Single-residue variants of an antibody Fv against an Anaerovibrio HPr domain-containing protein

The target was an HPr domain-containing protein from Anaerovibrio, and the sequence used may represent one domain of it. The modelled site covered two helical stretches and the loops and strand residues beside them, a surface that mixed acidic side chains and lysines with nonpolar residues.

Target sequence: MQELNLKVLNKPGLHARPAKELVKFNKGIESDVVIKFNGKSANIKSMMAVMALGAKQDAEVTVTIEGPDEADVAKAVTEMFANGFGFPDEL

Starting Fv, heavy (VH) and light (VL) chains: VH: QVQLVQSGAEVKKPGSSVKVSCKASGYTFDFYAIHWVRQAPGQGLEWIGVILPLNGKTAYNQKFKGRATITADKSTSTAYMELSSLRSEDTAVYYCARGVGYWITPSHFFEVWGQGTLVTVSS VL: QIQLTQSPSSLSASVGDRVTITCSASSSVRYIYWYQQKPGKAPKAWIYKTSNLESGVPSRFSGSGSGTDYTLTISSLQPEDFATYYCQQSDNYSLTFGGGTKVEIK

Backbone model:
Amino acid sequence: MQELNLKVLNKPGLHARPAKELVKFNKGIESDVVIKFNGKSANIKSMMAVMALGAKQDAEVTVTIEGPDEADVAKAVTEMFANGFGFPDEL
Amino acid sequence: QVQLVQSGAEVKKPGSSVKVSCKASGYTFDFYAIHWVRQAPGQGLEWIGVILPLNGKTAYNQKFKGRATITADKSTSTAYMELSSLRSEDTAVYYCARGVGYWITPSHFFEVWGQGTLVTVSS
Amino acid sequence: QIQLTQSPSSLSASVGDRVTITCSASSSVRYIYWYQQKPGKAPKAWIYKTSNLESGVPSRFSGSGSGTDYTLTISSLQPEDFATYYCQQSDNYSLTFGGGTKVEIK
């Protein structure tokens, strides 16, 4: 299991655009990825659950990753957060 | 709509080079890997290589290393594949294809394909 | 490099038949991906991570397998299923395709 502490950089937070990217990313991985914030948890397979976290800009979230590809997935998730999930206009 | 639009067909002499373009639209170009795959007439699919436009990182099928060069221009959302020292065996349709999300995962699934570019190498 | 062997290389079947295509890997792979290609067109994403249908793929298609042996099955063949089907793997950045299986309707 990998555990990451990451910051939400996107000005609108973990809104629909990043949530959709996380759902797409989930299609290509075997690990379970769960984002935790303020006592709530969201599996990245659910766009609605991710958005419901209410993680705004600068929110510090815990991401747990468990599966056979967890080391590679941890690197990818770290880069996704650091690059605004592919939305540089939001940074 | 996500689209990959490739440059037109080319006829080349043995020993020359070809450069095929692949213009992306409908998504954030930088964040998705672009793969190149070819198909000789009546044959199957063969992977050439990949680029992640965000950082320019590439990987190649060893068969093509030294002959294939994959590049990307983020400002025009266009990927390129150049193949040098062409032989008649390089006659094929060349496709660009976009993967599902981030390149560094072990899974590569080609969700979106360009229309293909026929390159004919005449001896 | 992992080789993928598809069998058969071609087949003819009647509308309504159950069709099974196999993809055998030279060593164990994590997942197999499937593409459908019609003549003169680019391949289309069809099945991902062995058994998951891409959006718009009819439910008569299914994928299964593990280790070295994988299958694509069409439960009731339709005229629009005439195509060549390719399997693909990408373990450890070693990206290879099967040789294809051409499905013809009679």

Residues are numbered sequentially along each chain, not by an antibody scheme. Binder residues are labelled heavy or light, and all others belong to the target. All structures and outcomes were computed, and none was confirmed by experiment.

In the starting model, target K27 formed salt bridges with heavy E111 and light E54 and lay against light Y48 and light K49. Light R30 and light Y31 met target E30, heavy Y32 hydrogen-bonded to target E21, and heavy Y102 rested on the helix bearing target A76, E79 and M80. Each variant made one swap in the parent sequence, meaning the best design up to that point.

Variant 1. Swapping T to D at position 105 of the heavy chain, in CDR-H3, left the prediction essentially unchanged. The threonine had no consistent contact with the target, whereas the aspartate lay against target D72 and brought like charges together. Any benefit from the added contact may have been offset by repulsion. The parent sequence was retained.

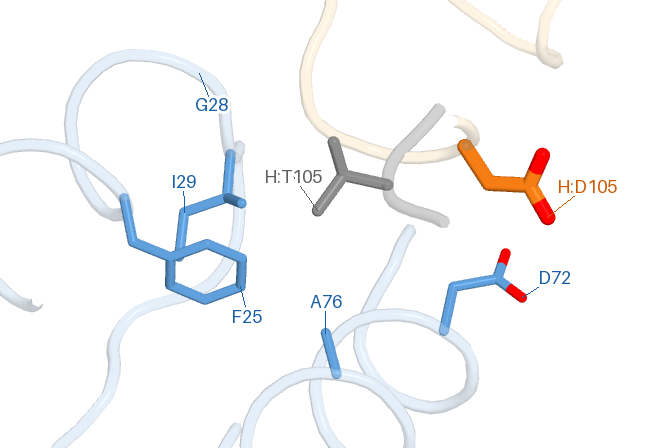
Heavy T to D at position 105, with the old side chain in gray, the new one in orange and target F25, G28, I29, D72 and A76 in blue. These views use one predicted model apiece and draw its polar contacts as dashes; the text goes by what most predictions agree on, which may be fewer bonds.

Variant 2. Swapping K to V at position 49 of the light chain, in CDR-L2, produced a large predicted loss. The lysine had lain along target K27 and donated a hydrogen bond to the backbone of target I29. With valine, the complex could not be modelled reliably, so no new contacts could be assigned. A short, branched hydrocarbon cannot supply that hydrogen bond, which may have contributed to the loss. The swap was dropped.

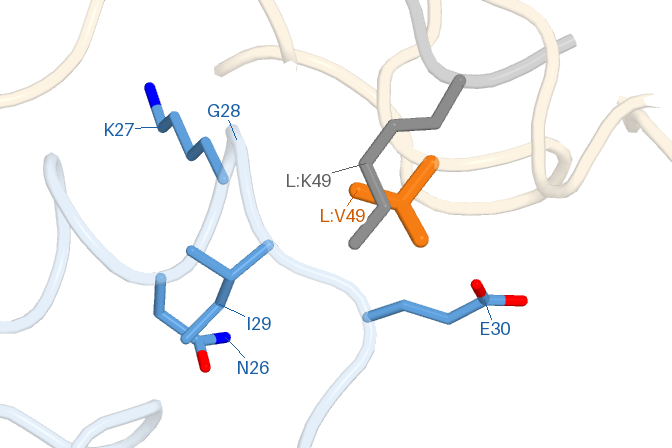
Light K to V at position 49, shown with target N26, K27, G28, I29 and E30.

Variant 3. The variant with K to S at position 49 of the light chain came out behind in the prediction. Its placement on the target was uncertain, leaving only the lysine's former contacts to reason from. Serine can donate a hydrogen bond, but it is uncharged and was probably too short to reach the backbone of target I29 or cover target K27. The parent sequence kept its lysine.

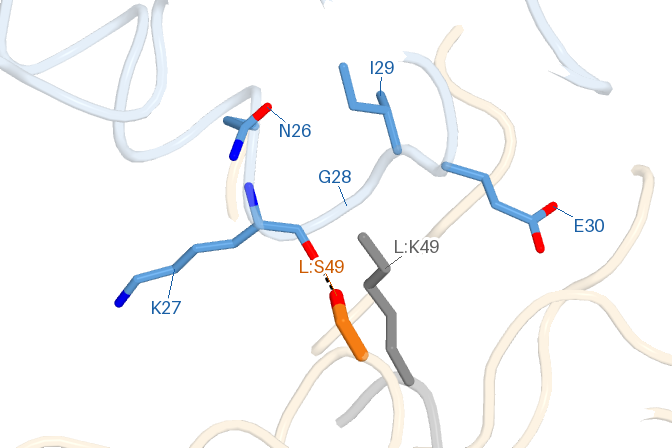
Light K to S at position 49, with the target segment from N26 to E30.

Variant 4. With K to R at position 49 of the light chain, the design came out about level with the parent sequence. Arginine preserved the contact with target K27 and hydrogen-bonded to the backbone of target N26 in place of I29. Elsewhere, heavy P106 came into contact with target D72. A long, positively charged donor thus appeared able to stand in for lysine, even with a different backbone partner. The swap offered no clear advantage and was not carried forward.

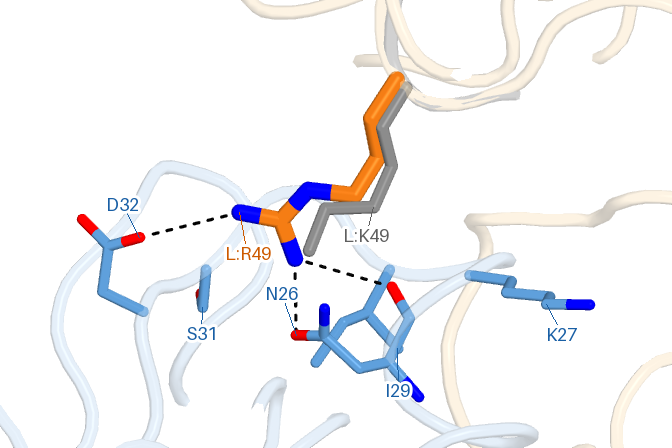
Light K to R at position 49, with the old binder superposed on the new pose and target N26, K27, I29, S31 and D32 drawn.

Variant 5. Swapping Y to H at position 102 of the heavy chain, in CDR-H3, gave neither a predicted gain nor a loss. Tyrosine had spread across target A76, E79 and M80, while the smaller histidine ring touched only E79 and hydrogen-bonded to it. Light R30 also gained a contact with target P68, and light Y93 a hydrogen bond to target D72. These additions plausibly made up for the reduced coverage of the helix. The parent sequence stayed as it was.

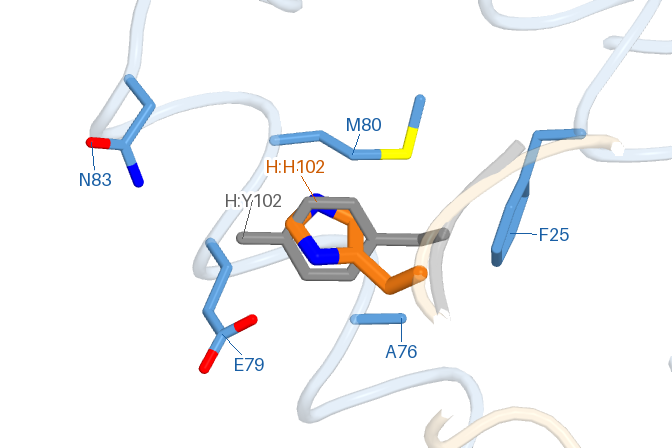
Heavy Y to H at position 102, shown with target F25, A76, E79, M80 and N83.

Variant 6. Swapping K to L at position 49 of the light chain led to a predicted loss. No dependable arrangement of the complex emerged. Leucine offers nonpolar bulk like the stem of lysine, but has no charged tip to engage the target backbone at I29. The result suggested that nonpolar surface beside target K27 was not enough, and the swap was set aside.

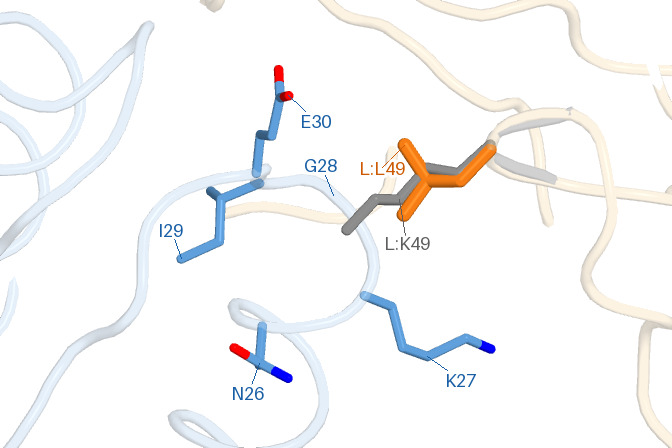
Light K to L at position 49, with the variant superposed on the earlier design's pose and target N26 to E30 drawn.

Variant 7. The variant with Y to D at position 32 of the heavy chain, in CDR-H1, was roughly even with the parent sequence in the prediction. Tyrosine had hydrogen-bonded to target E21. Aspartate instead placed a negative charge near that glutamate while forming a salt bridge with target K24. Heavy V100 also gained a contact with K24, and light R30 lost its salt bridge with target E30. The favorable and unfavorable changes seem to have cancelled, and tyrosine was retained.

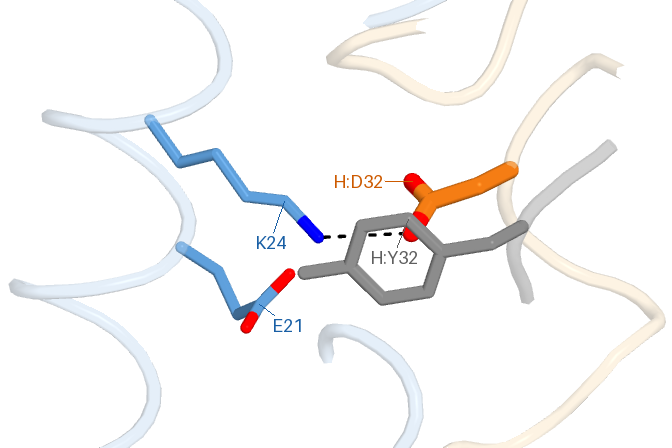
Heavy Y to D at position 32, shown with target E21 and K24.

Variant 8. With K to M at position 49 of the light chain, the design came out far behind in the prediction. The model was too uncertain to show what methionine touched. Methionine approaches lysine in length and flexibility, but lacks its charge and cannot donate a side-chain hydrogen bond. Taken with the earlier swaps here, this implied that the target backbone around N26 and I29 called for both reach and a positively charged donor. Lysine remained in the parent sequence.

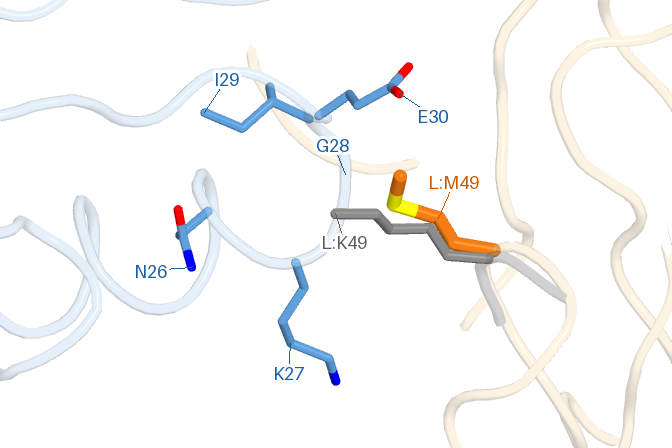
Light K to M at position 49, with the variant overlaid on the earlier design's pose alongside target N26 to E30.

Variant 9. Swapping H to G at position 108 of the heavy chain, in CDR-H3, produced a large predicted gain. Histidine had made no stable target contact, and glycine only grazed target G28, so direct contacts did not explain the size of the effect. Elsewhere, heavy T105 settled against target D72, and light R30 exchanged its salt bridge with target E30 for a hydrogen bond to that residue's backbone. Removing the side chain, or allowing backbone angles that glycine adopts easily, may have helped the loop seat itself. This variant became the parent sequence.

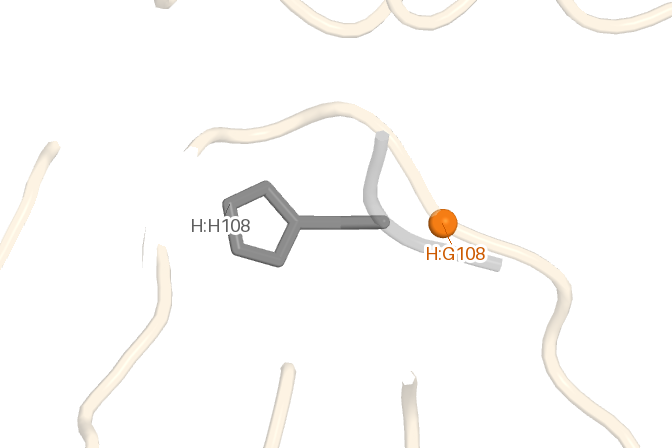
Heavy H to G at position 108, with no target residue near enough to be drawn.

Variant 10. The variant with Y to R at position 31 of the light chain, in CDR-L1, came out behind the new parent sequence in the prediction. Tyrosine had rested against target E30. Arginine kept that contact and added a salt bridge to E30 and a hydrogen bond to the backbone of target I29. However, heavy V100 lost contact with target F25, heavy Y102 lost contact with target A76, and light R30 lost its backbone hydrogen bond to E30. The local polar gains apparently came at the expense of the wider fit, and the swap was not kept.

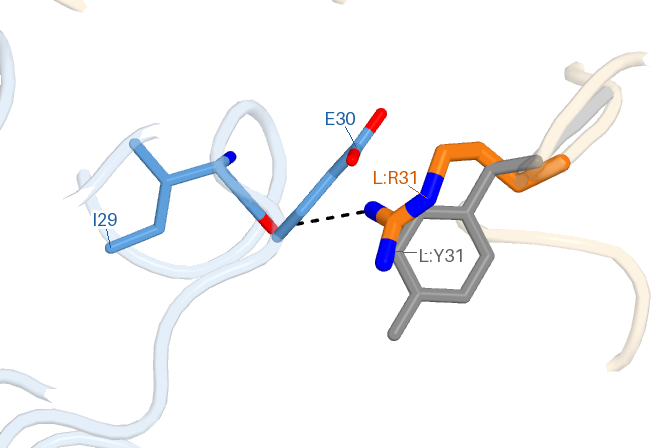
Light Y to R at position 31, shown with target I29 and E30.

Variant 11. Swapping Y to K at position 32 of the heavy chain resulted in a predicted loss. A salt bridge to target E21 replaced the tyrosine's hydrogen bond to the same residue, a change that did not by itself account for the outcome. One possibility is that added positive charge was poorly tolerated near target K24, which already lay close to heavy R98 in the starting model. That reading would also fit the tolerance of aspartate here. The parent sequence was unchanged.

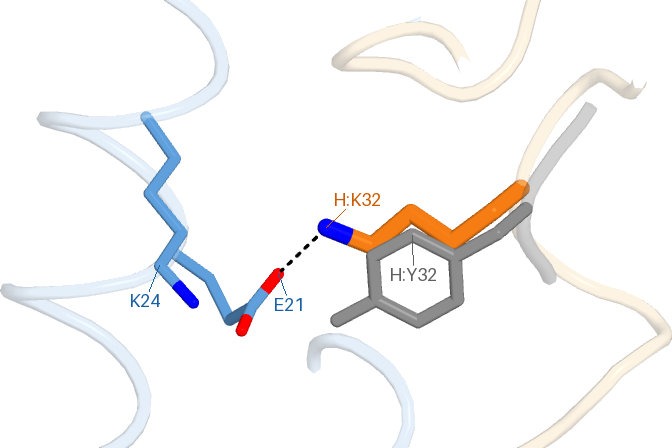
Heavy Y to K at position 32, with target E21 and K24 drawn.

Variant 12. With W to Y at position 103 of the heavy chain, in CDR-H3, the prediction showed no appreciable change. In the parent sequence, tryptophan covered target F25, I29, D69, D72 and A76. Tyrosine hydrogen-bonded to D69 and lay against D72, V73 and A76, giving up F25 and I29, while light K49 lost its contact with target K27. The new polar bond may have balanced the lost nonpolar contact. Tryptophan did not appear essential, but it stayed in the parent sequence.

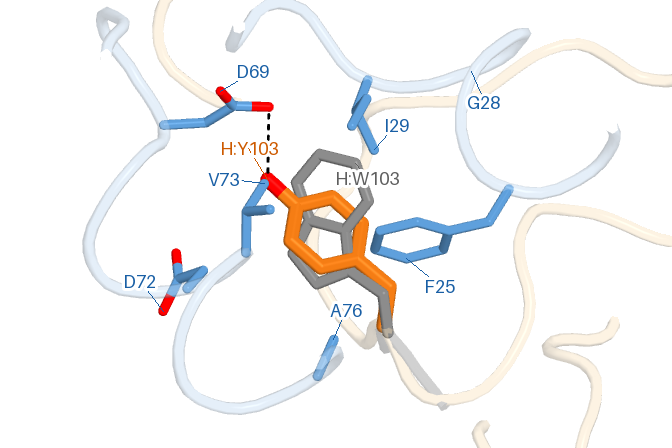
Heavy W to Y at position 103, shown with target F25, G28, I29, D69, D72, V73 and A76.

Variant 13. Swapping Y to V at position 102 of the heavy chain put the design behind in the prediction. In the current parent sequence, tyrosine contacted target A76, E79, M80 and N83 and hydrogen-bonded to the backbone of target G86. Valine held on to A76, E79 and M80 but reached neither N83 nor G86, and heavy T105 lost contact with target D72. Since histidine had been tolerated, although in an earlier parent, the position seemed to prefer a ring capable of hydrogen bonding. The swap was dropped.

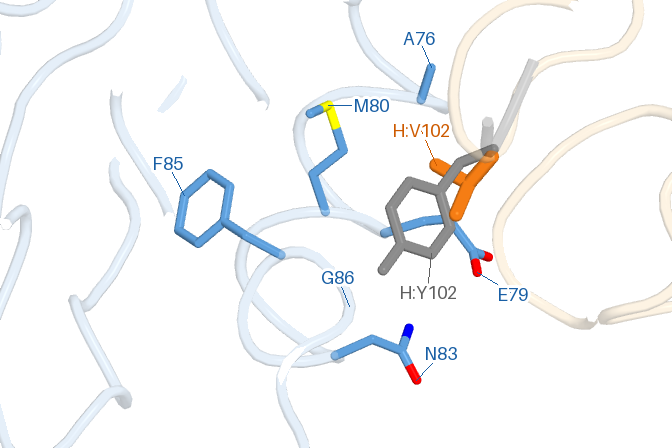
Heavy Y to V at position 102, shown with target A76, E79, M80, N83, F85 and G86.

Variant 14. The variant with D to S at position 91 of the light chain, in CDR-L3, came out ahead in the prediction. Aspartate had held a negative charge close to target E30, whereas serine hydrogen-bonded to that glutamate. Replacing a repulsive pairing with a small neutral donor was the likely source of the gain, which came even though light K49 no longer lay against target K27. The swap joined heavy G108 in the parent sequence.

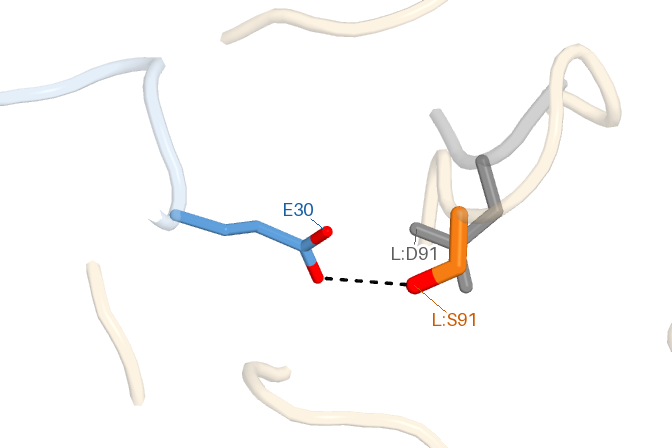
Light D to S at position 91, shown with target E30.

Variant 15. Swapping W to L at position 103 of the heavy chain gave a predicted gain. Tryptophan had touched target F25, I29, D69, D72 and V73 in this parent, while leucine sat against F25, D72 and A76. A compact aliphatic side chain may have fitted the nonpolar surface between the helices better than a broad ring, and unlike tyrosine it kept the contact with F25. The swap was carried forward.

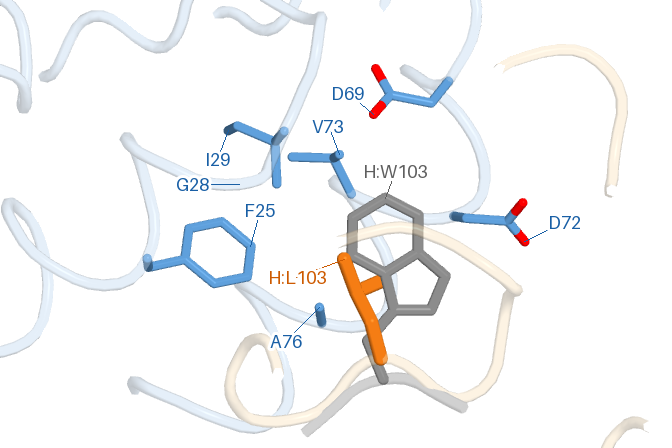
Heavy W to L at position 103, with target F25, G28, I29, D69, D72, V73 and A76 drawn.

The best design overall combined heavy H to G at position 108, light D to S at position 91 and heavy W to L at position 103. It came out far ahead of the starting Fv in the prediction, and its interface was modelled with confidence.

Final sequence: VH: QVQLVQSGAEVKKPGSSVKVSCKASGYTFDFYAIHWVRQAPGQGLEWIGVILPLNGKTAYNQKFKGRATITADKSTSTAYMELSSLRSEDTAVYYCARGVGYLITPSGFFEVWGQGTLVTVSS VL: QIQLTQSPSSLSASVGDRVTITCSASSSVRYIYWYQQKPGKAPKAWIYKTSNLESGVPSRFSGSGSGTDYTLTISSLQPEDFATYYCQQSSNYSLTFGGGTKVEIK

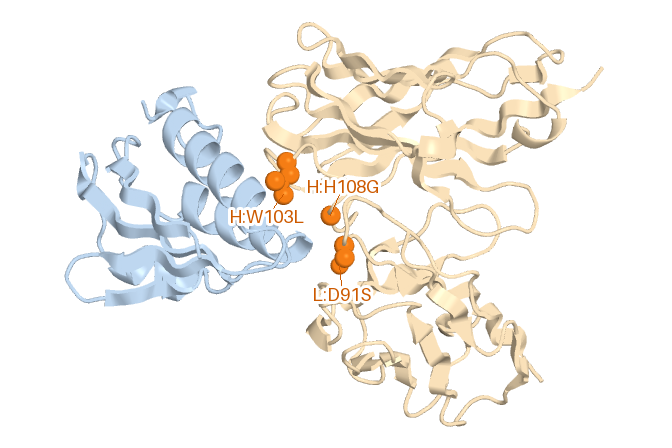
The whole final complex, with the target in pale blue, the binder in pale orange and the side chains that differ from the start as orange spheres.

Against this target, the predictions favored a CDR-H3 that fitted closely to the helices. That meant glycine at heavy 108, the largest single gain, a compact nonpolar side chain at heavy 103 against target F25 and A76, and a hydrogen-bonding ring at heavy 102 beside target E79. On the light chain, they favored a long, positively charged donor at position 49 for the target backbone around N26 and I29, with a small neutral donor at position 91 and tyrosine at position 31 facing target E30. Salt bridges from heavy E111 and light E54 to target K27 appeared in both the starting and final models, although no swap tested them.

The predictions disfavored uncharged side chains at light 49, an acid at light 91, valine at heavy 102, arginine at light 31 and lysine at heavy 32, where tyrosine or aspartate did better. The arginine and lysine each formed a new salt bridge and still came out behind, so pairing a target acid with a positive charge was not enough for a predicted gain.